Client: The target, a GIY-YIG nuclease family protein from unclassified Methyloligella, has this sequence: MSGGWVYVLTNKPNGILYTGVTADLSRRVWQHRSGLSAYFTKRYSLNRLVWCEFHESIEAAIQKERNMKHWPRTWKVRLVLAMNPDWDDLYETINQ

My starting binder is this nanobody: EVQLVESGGGLVQAGGSLRLSCVASGIDVRTSLIAWYRQPPGNERDWVATIVTGVIVYADSVKGRFTVSRDNAKNTLYLQMNSLEPEDTATYYCWDFYNDIWGQGTLVTVSS

The predicted pose of the binder on its target:
Amino acid sequence: MSGGWVYVLTNKPNGILYTGVTADLSRRVWQHRSGLSAYFTKRYSLNRLVWCEFHESIEAAIQKERNMKHWPRTWKVRLVLAMNPDWDDLYETINQ
Amino acid sequence: EVQLVESGGGLVQAGGSLRLSCVASGIDVRTSLIAWYRQPPGNERDWVATIVTGVIVYADSVKGRFTVSRDNAKNTLYLQMNSLEPEDTATYYCWDFYNDIWGQGTLVTVSS
């Protein structure tokens, strides 16, 4: 079983946060940026990748994502700032 | 007990290079969120770079000059600093997000 990514999207720095999980981060984020995403993320233009973390098993990634969806917003913001204080779009970073 | 120990700092001339080490114990660098910060004399700590599994993010001021790497066998992070400038003078720290633990720091002085 391949690994997986847990990730966070936003529409703007310190904006609306969306947590997801995927086996293929580049393709999933491309789908969001291309408007081929689920209603909620498309409706609010959640296209900026601001945090991500690889897990060697997809099951671990799914569990992390479930946990994070229950985190207070302040914990998610703190996690994003730890990795990406400038709220840069990490899409190009993960494609290199 | 979680502990981070930086080393490799020193005096270097502008344009030079240094490699800093951050040796971790009590945590596994493979699964940690660890950042490098620096504190210039008389100033606040500034973010330099963060490594998490699968991705490294750099501050704009160091992109292309600094590189983070990891040696899993030694449980150690490295910060390779190239093309050093006097404004890179600072005490450099590593920080573990999940435990909120800082190392003691290692001083880097870049002269003229």

Where does it sit?

Consultant: Its CDR2 lies along the target's strand residues C52, E53 and F54 and reaches M83, while CDR1 and CDR3 meet the target's helical patch at R78, L79 and A82. Numbering is sequential along each chain, with no antibody scheme. Every structure and binding effect here comes from computation, and none is measured.

Client: The opening round is V52N in CDR2, where valine packs against the target's E53 and M83. Does it improve binding, or is it a liability?

Consultant: It greatly improves predicted binding and becomes the running best. Asparagine stays against the target's M83 and hydrogen-bonds to its C52 backbone. An exposed strand backbone offers polar partners that valine's side chain cannot use, which probably explains the gain.

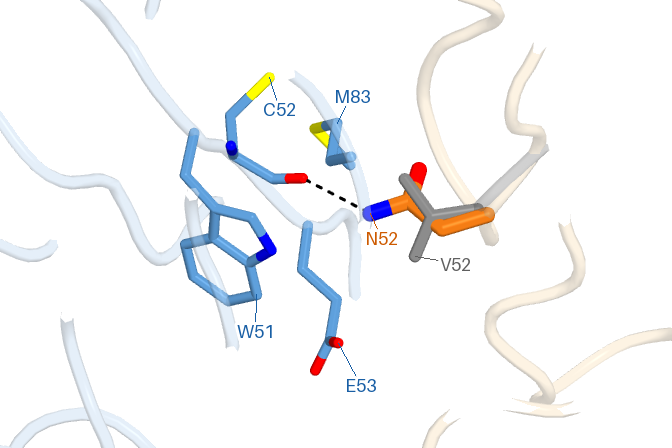
V52N beside the target's W51, C52, E53 and M83, with the old side chain gray, the new one orange and target residues blue. In every panel, a dashed line is a polar contact in that particular model; the text follows the consensus of the predictions, so the two can differ.

Client: T50 in CDR2 hydrogen-bonds to the target's A82 backbone and rests on its M83. Does T50N improve complementarity?

Consultant: No, predicted binding worsens sharply. Asparagine keeps those contacts and also bonds to the target's M83 backbone, so the contacts don't explain the loss. Threonine's compact shape may simply fit better.

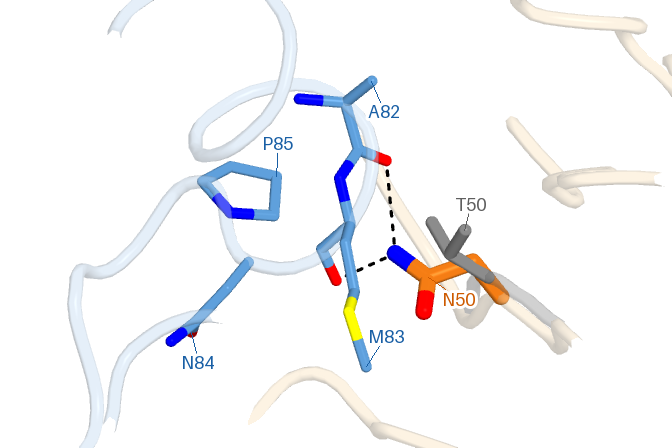
T50N with the target's A82, M83, N84 and P85.

Client: F97 in CDR3 lies across the target's R78, L79 and A82. Does F97T improve binding?

Consultant: No, it makes modelled binding much worse. Of those target residues, threonine reaches only A82. It is probably too short to cover the nonpolar surface of leucine and the arginine stalk.

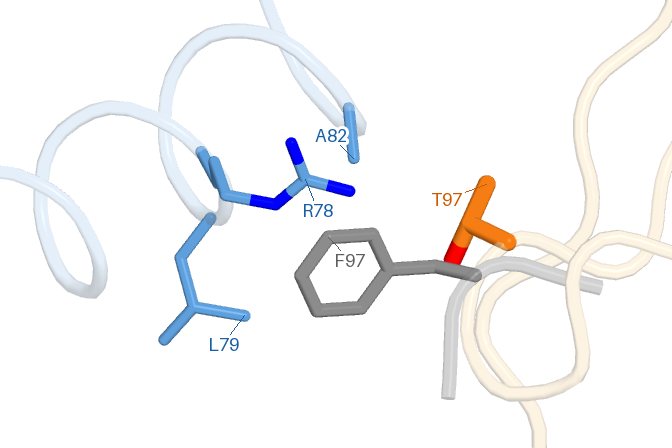
F97T with the target's R78, L79 and A82.

Client: Now T53K with F97Y. T53 in CDR2 hydrogen-bonds to the target's F54 backbone, and F97 covers the helical patch. Is binding preserved?

Consultant: No, it's predicted to fall steeply, and the pose shifts. Lysine forms a salt bridge with the target's E53, while tyrosine keeps the target's L79 and A82 but loses R78. The new charge pair evidently doesn't compensate, though neither edit can be blamed alone.

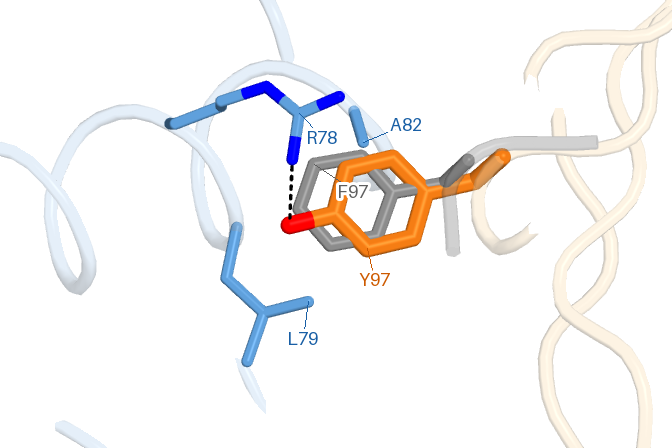
F97Y with the target's R78, L79 and A82.

Client: This round pairs F97Y with Y98N. Beside F97 on the helix, Y98 hydrogen-bonds to the target's E53 and K64. Is the pair an improvement or a liability?

Consultant: A serious liability in the prediction, with no reliable placement of the binder. Asparagine may be too short for tyrosine's partners, and the added hydroxyl at 97 may suit the nonpolar patch poorly.

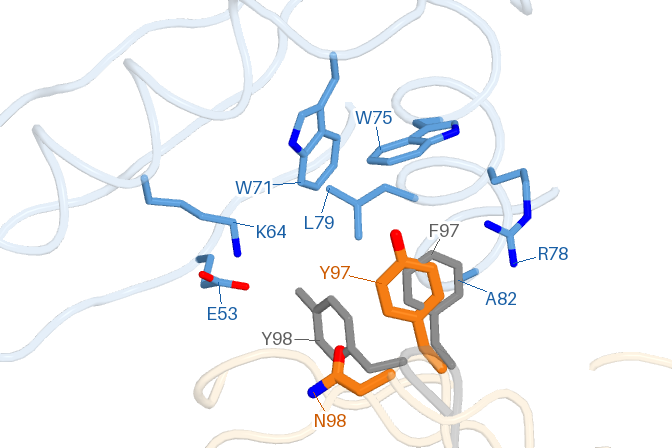
F97Y and Y98N laid onto the earlier pose, with the target's E53, K64, W71, W75, R78, L79 and A82.

Client: V55 in CDR2 touches the target's C52, M83 and T93, and W95 in CDR3 sits on its A82. Do V55N and W95Y together improve complementarity?

Consultant: No, computed binding is far worse, and the binder docks differently. Asparagine finds no lasting partner, and tyrosine only grazes the target's R28. Making two nonpolar contact residues more polar at once may undo the original fit.

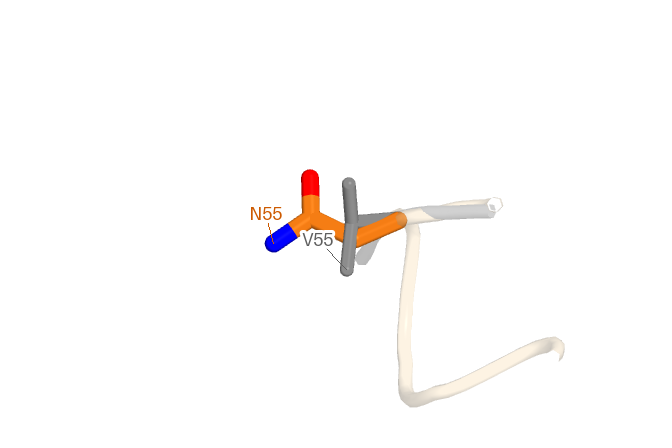
V55N, with the old binder laid onto the new pose and no target residue near enough to draw.

Client: What about V55I with I56K? V55 has those same partners, while its neighbor I56 just brushes the target's T93. Does the pair improve binding?

Consultant: No, it makes predicted binding worse. Isoleucine keeps valine's contacts and adds the target's L90, and lysine still only brushes its T93. The contacts don't account for the decline, and either edit could be responsible.

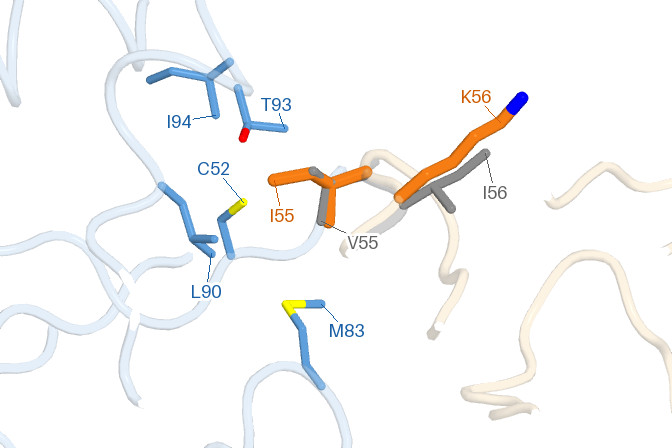
V55I and I56K with the target's C52, M83, L90, T93 and I94.

Client: L33 in CDR1 rests on the target's A82, which F97 also covers along with the target's R78 and L79. Is binding preserved with L33V and F97W?

Consultant: No, it's expected to drop greatly, and no trustworthy pose emerges. Shortening one side chain while enlarging the other may spoil their joint fit against the helix.

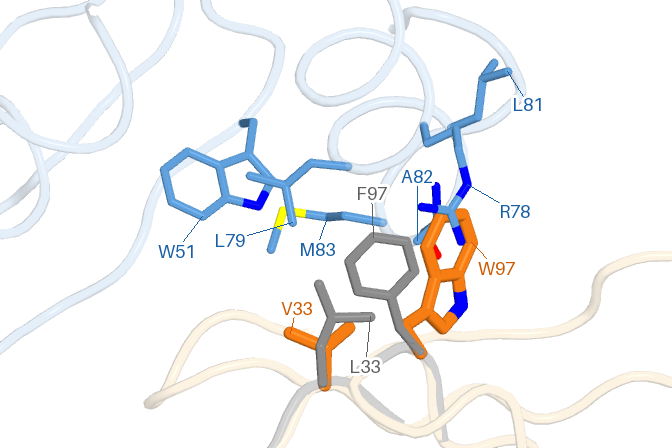
L33V and F97W laid onto the earlier pose, with the target's W51, R78, L79, L81, A82 and M83.

Client: Next come N52V and D100N. N52 bonds to the target's C52 backbone, while D100 in CDR3 has no stable partner. Do they help or hurt?

Consultant: They hurt predicted binding badly. Valine returns to the target's E53 and M83 without the hydrogen bond, and position 100 stays out of contact. Since this reverses the opening round's edit, losing N52 is the likely cause.

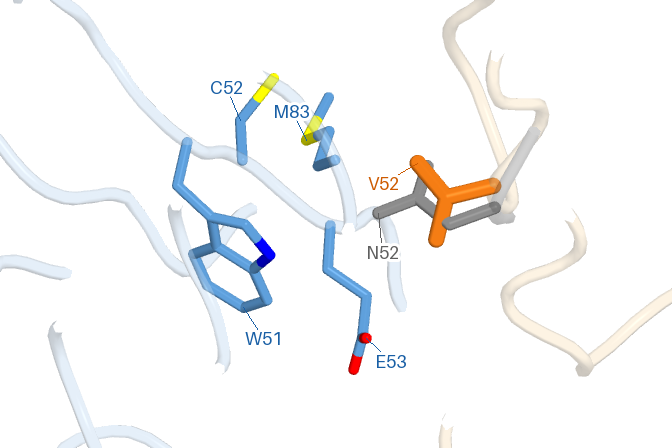
N52V with the target's W51, C52, E53 and M83.

Client: Y98 hydrogen-bonds to the target's E53 and K64. Does Y98F improve complementarity?

Consultant: No, modelled binding worsens. Phenylalanine holds no steady contact with the target. Only the hydroxyl is removed, so its bonds to those charged side chains appear to be what holds the ring in place.

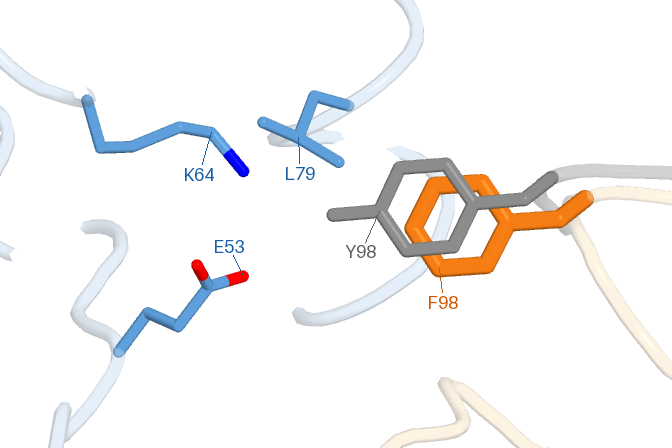
Y98F with the target's E53, K64 and L79.

Client: L33 touches the target's A82, and F97 spans its R78, L79 and A82. Does L33F with F97N improve binding?

Consultant: No, the prediction is far worse and gives no dependable pose. Asparagine is small and polar for that patch, and a ring at 33 may crowd the helix, but their effects can't be separated.

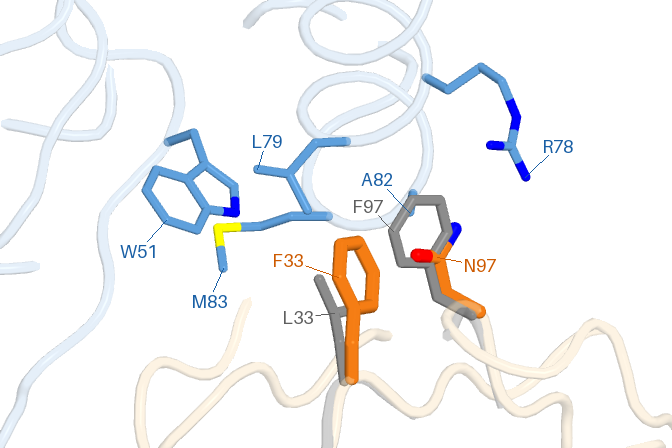
L33F and F97N laid onto the earlier pose, with the target's W51, R78, L79, A82 and M83.

Client: R30 in CDR1 has no steady partner, and G54 in CDR2 only skims the target's W5 and F54. Is binding preserved with R30K and G54R?

Consultant: Preserved and improved, by prediction, so both edits join V52N in the running best. R54 packs against the target's W5 and F54, and the binder's V55 trades the target's C52 and T93 for W5. Arginine's long chain and flat tip suit aromatic rings. K30 remains uninvolved, making G54R the likelier contributor, though it isn't tried alone.

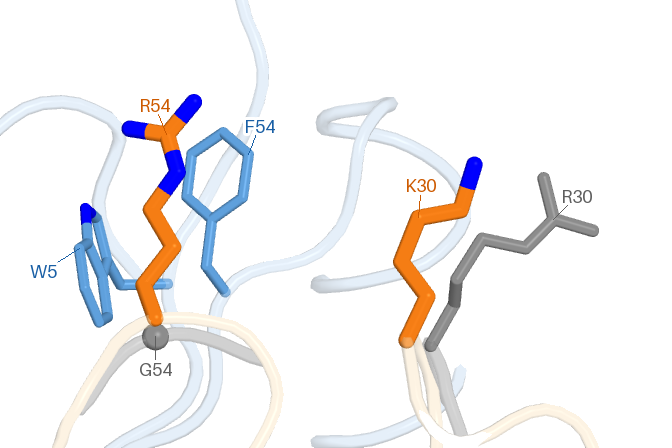
G54R and R30K, with the target's W5 and F54.

Client: W95 sits on the target's A82. Is W95V a gain or a liability?

Consultant: A large liability for computed binding. Valine loses touch with the target, and the binder's L33 moves from the target's A82 to M83. Tryptophan's bulk probably both reaches the helix and supports its neighbor.

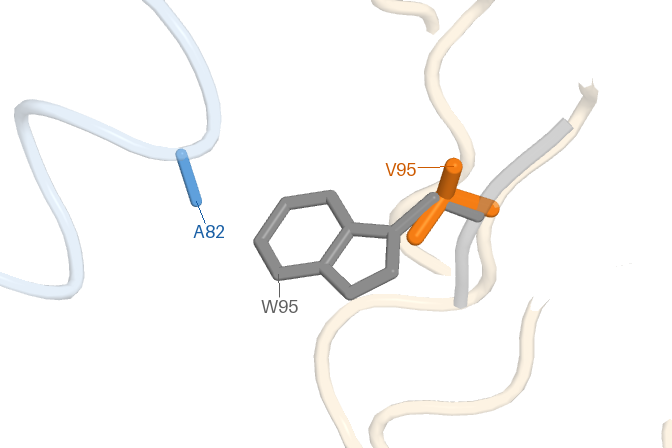
W95V with the target's A82.

Client: W95 and F97 share the target's A82, with F97 extending to its R78 and L79. Do W95M and F97E improve complementarity?

Consultant: No, predicted binding worsens greatly, and the binder has no convincing placement. Glutamate might seem a match for the target's R78, but the pair removes both rings and brings a charge to a largely nonpolar patch, a plausible reason for the loss.

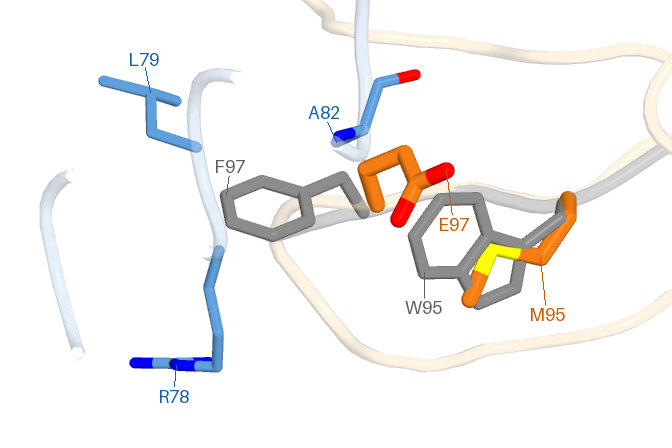
W95M and F97E laid onto the earlier pose, with the target's R78, L79 and A82.

Client: The binder's R54 lies against the target's W5 and F54. Does R54W improve binding?

Consultant: No, it's predicted to be roughly neutral, so arginine stays. Tryptophan keeps the target's F54 but loses W5, while changes elsewhere include a salt bridge from the binder's K30 to the target's E56. A positive charge at 54 seems unnecessary, and a large side chain that packs may suffice.

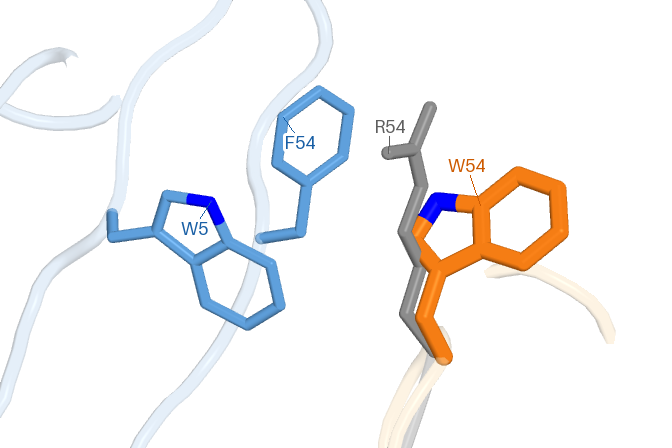
R54W with the target's W5 and F54.

Client: F97 covers the target's R78, L79 and A82. Is binding preserved in the F97M variant?

Consultant: No, it's greatly reduced in the model. Methionine, like threonine earlier, retains only the target's A82. Being nonpolar is apparently not enough, and phenylalanine's broad, flat shape seems to matter.

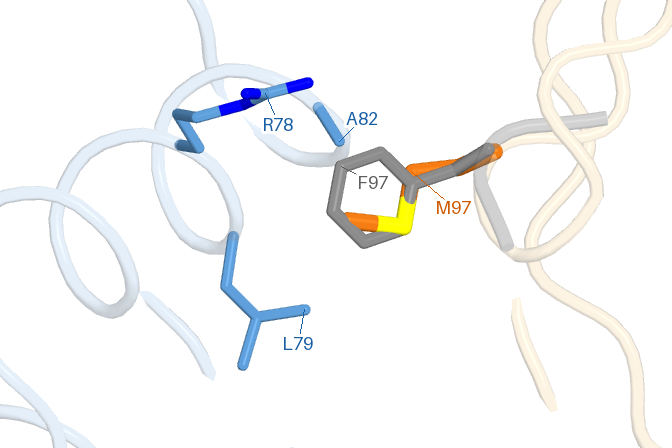
F97M with the target's R78, L79 and A82.

Client: T50 bonds to the target's A82 backbone and packs against its M83. Does T50Y improve binding, or is it a liability?

Consultant: It's a major predicted liability, leaving no credible pose. Together with T50N, this suggests a snug spot with little room for anything larger than threonine.

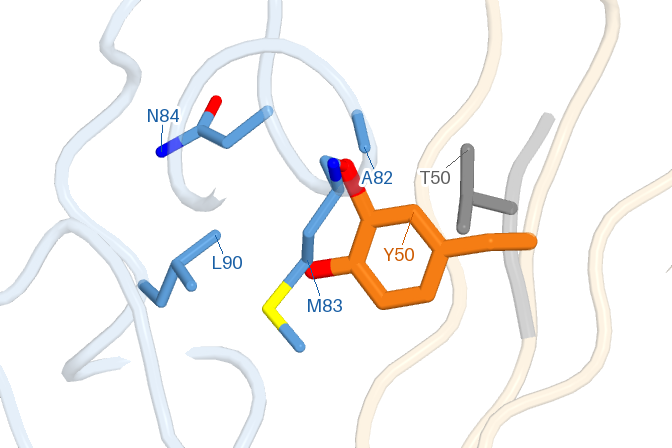
T50Y with the target's A82, M83, N84 and L90.

Client: T53 hydrogen-bonds to the target's F54 backbone. Does T53G improve complementarity?

Consultant: No, expected binding is about unchanged, and threonine stays. Glycine makes no lasting contact, while the binder's V55 regains the target's C52. That hydrogen bond seems dispensable, or its loss is offset nearby.

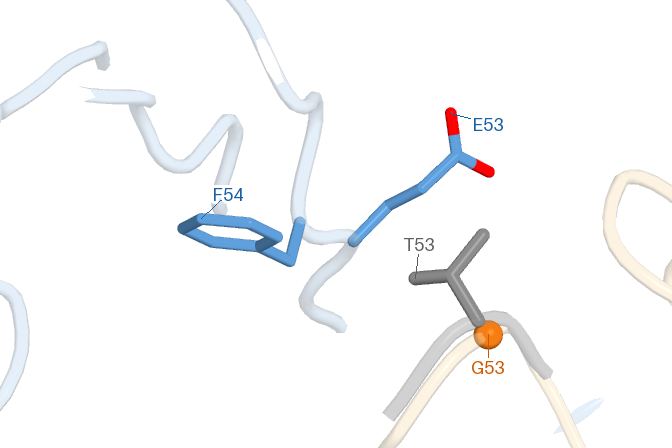
T53G with the target's E53 and F54.

Client: In CDR1, L33 packs on the target's A82 and A35 only just reaches it. Does L33I with A35F improve binding?

Consultant: No, it makes predicted binding far worse, with no reliable pose. A ring in alanine's small space may cause crowding, though isoleucine's different branching could also contribute.

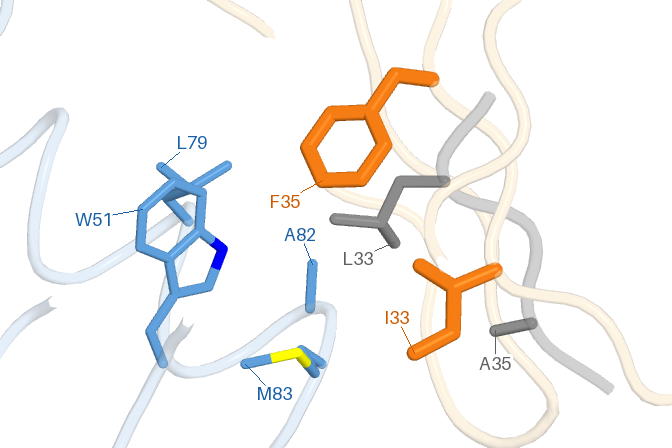
L33I and A35F laid onto the earlier pose, with the target's W51, L79, A82 and M83.

Client: Which design is best overall?

Consultant: The one carrying R30K, V52N and G54R. It has a confidently modelled interface and is predicted to bind far better than the start. Its sequence is: EVQLVESGGGLVQAGGSLRLSCVASGIDVKTSLIAWYRQPPGNERDWVATINTRVIVYADSVKGRFTVSRDNAKNTLYLQMNSLEPEDTATYYCWDFYNDIWGQGTLVTVSS

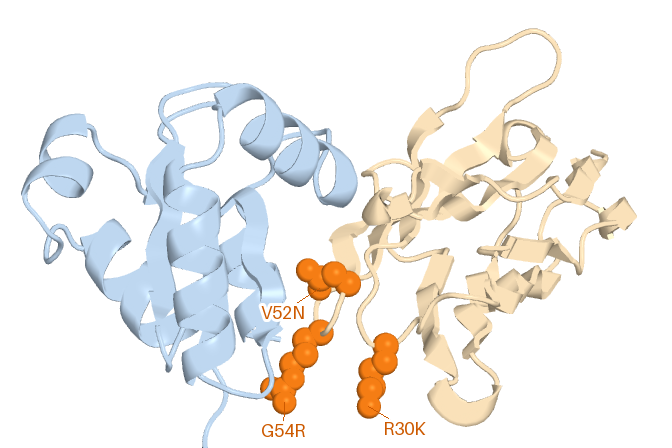
The whole final complex, with the target pale blue, the binder pale orange and side chains that differ from the start as orange spheres.

Client: So what does this target want from a binder?

Consultant: The predictions favor nonpolar cover over its helix and well-placed hydrogen bonds beside it. On the binder, that means phenylalanine at 97 across the target's R78, L79 and A82, tryptophan at 95 against A82, and a compact threonine at 50 by that residue's backbone. Asparagine at 52 suits the target's C52 backbone, and tyrosine at 98 supplies a hydroxyl for its E53.

A large side chain at binder position 54, arginine or tryptophan, appears to suit the target's F54, while position 53 tolerates glycine. The binder's L33 and V55 are best kept, though they change only in paired edits.

The predictions argue against replacing the rings at 95 and 97, enlarging position 50, or removing the hydrogen-bonding groups at 52 and 98. They also warn against trusting an added contact on its own, since variants with a new hydrogen bond, salt bridge or packing partner can still fare worse.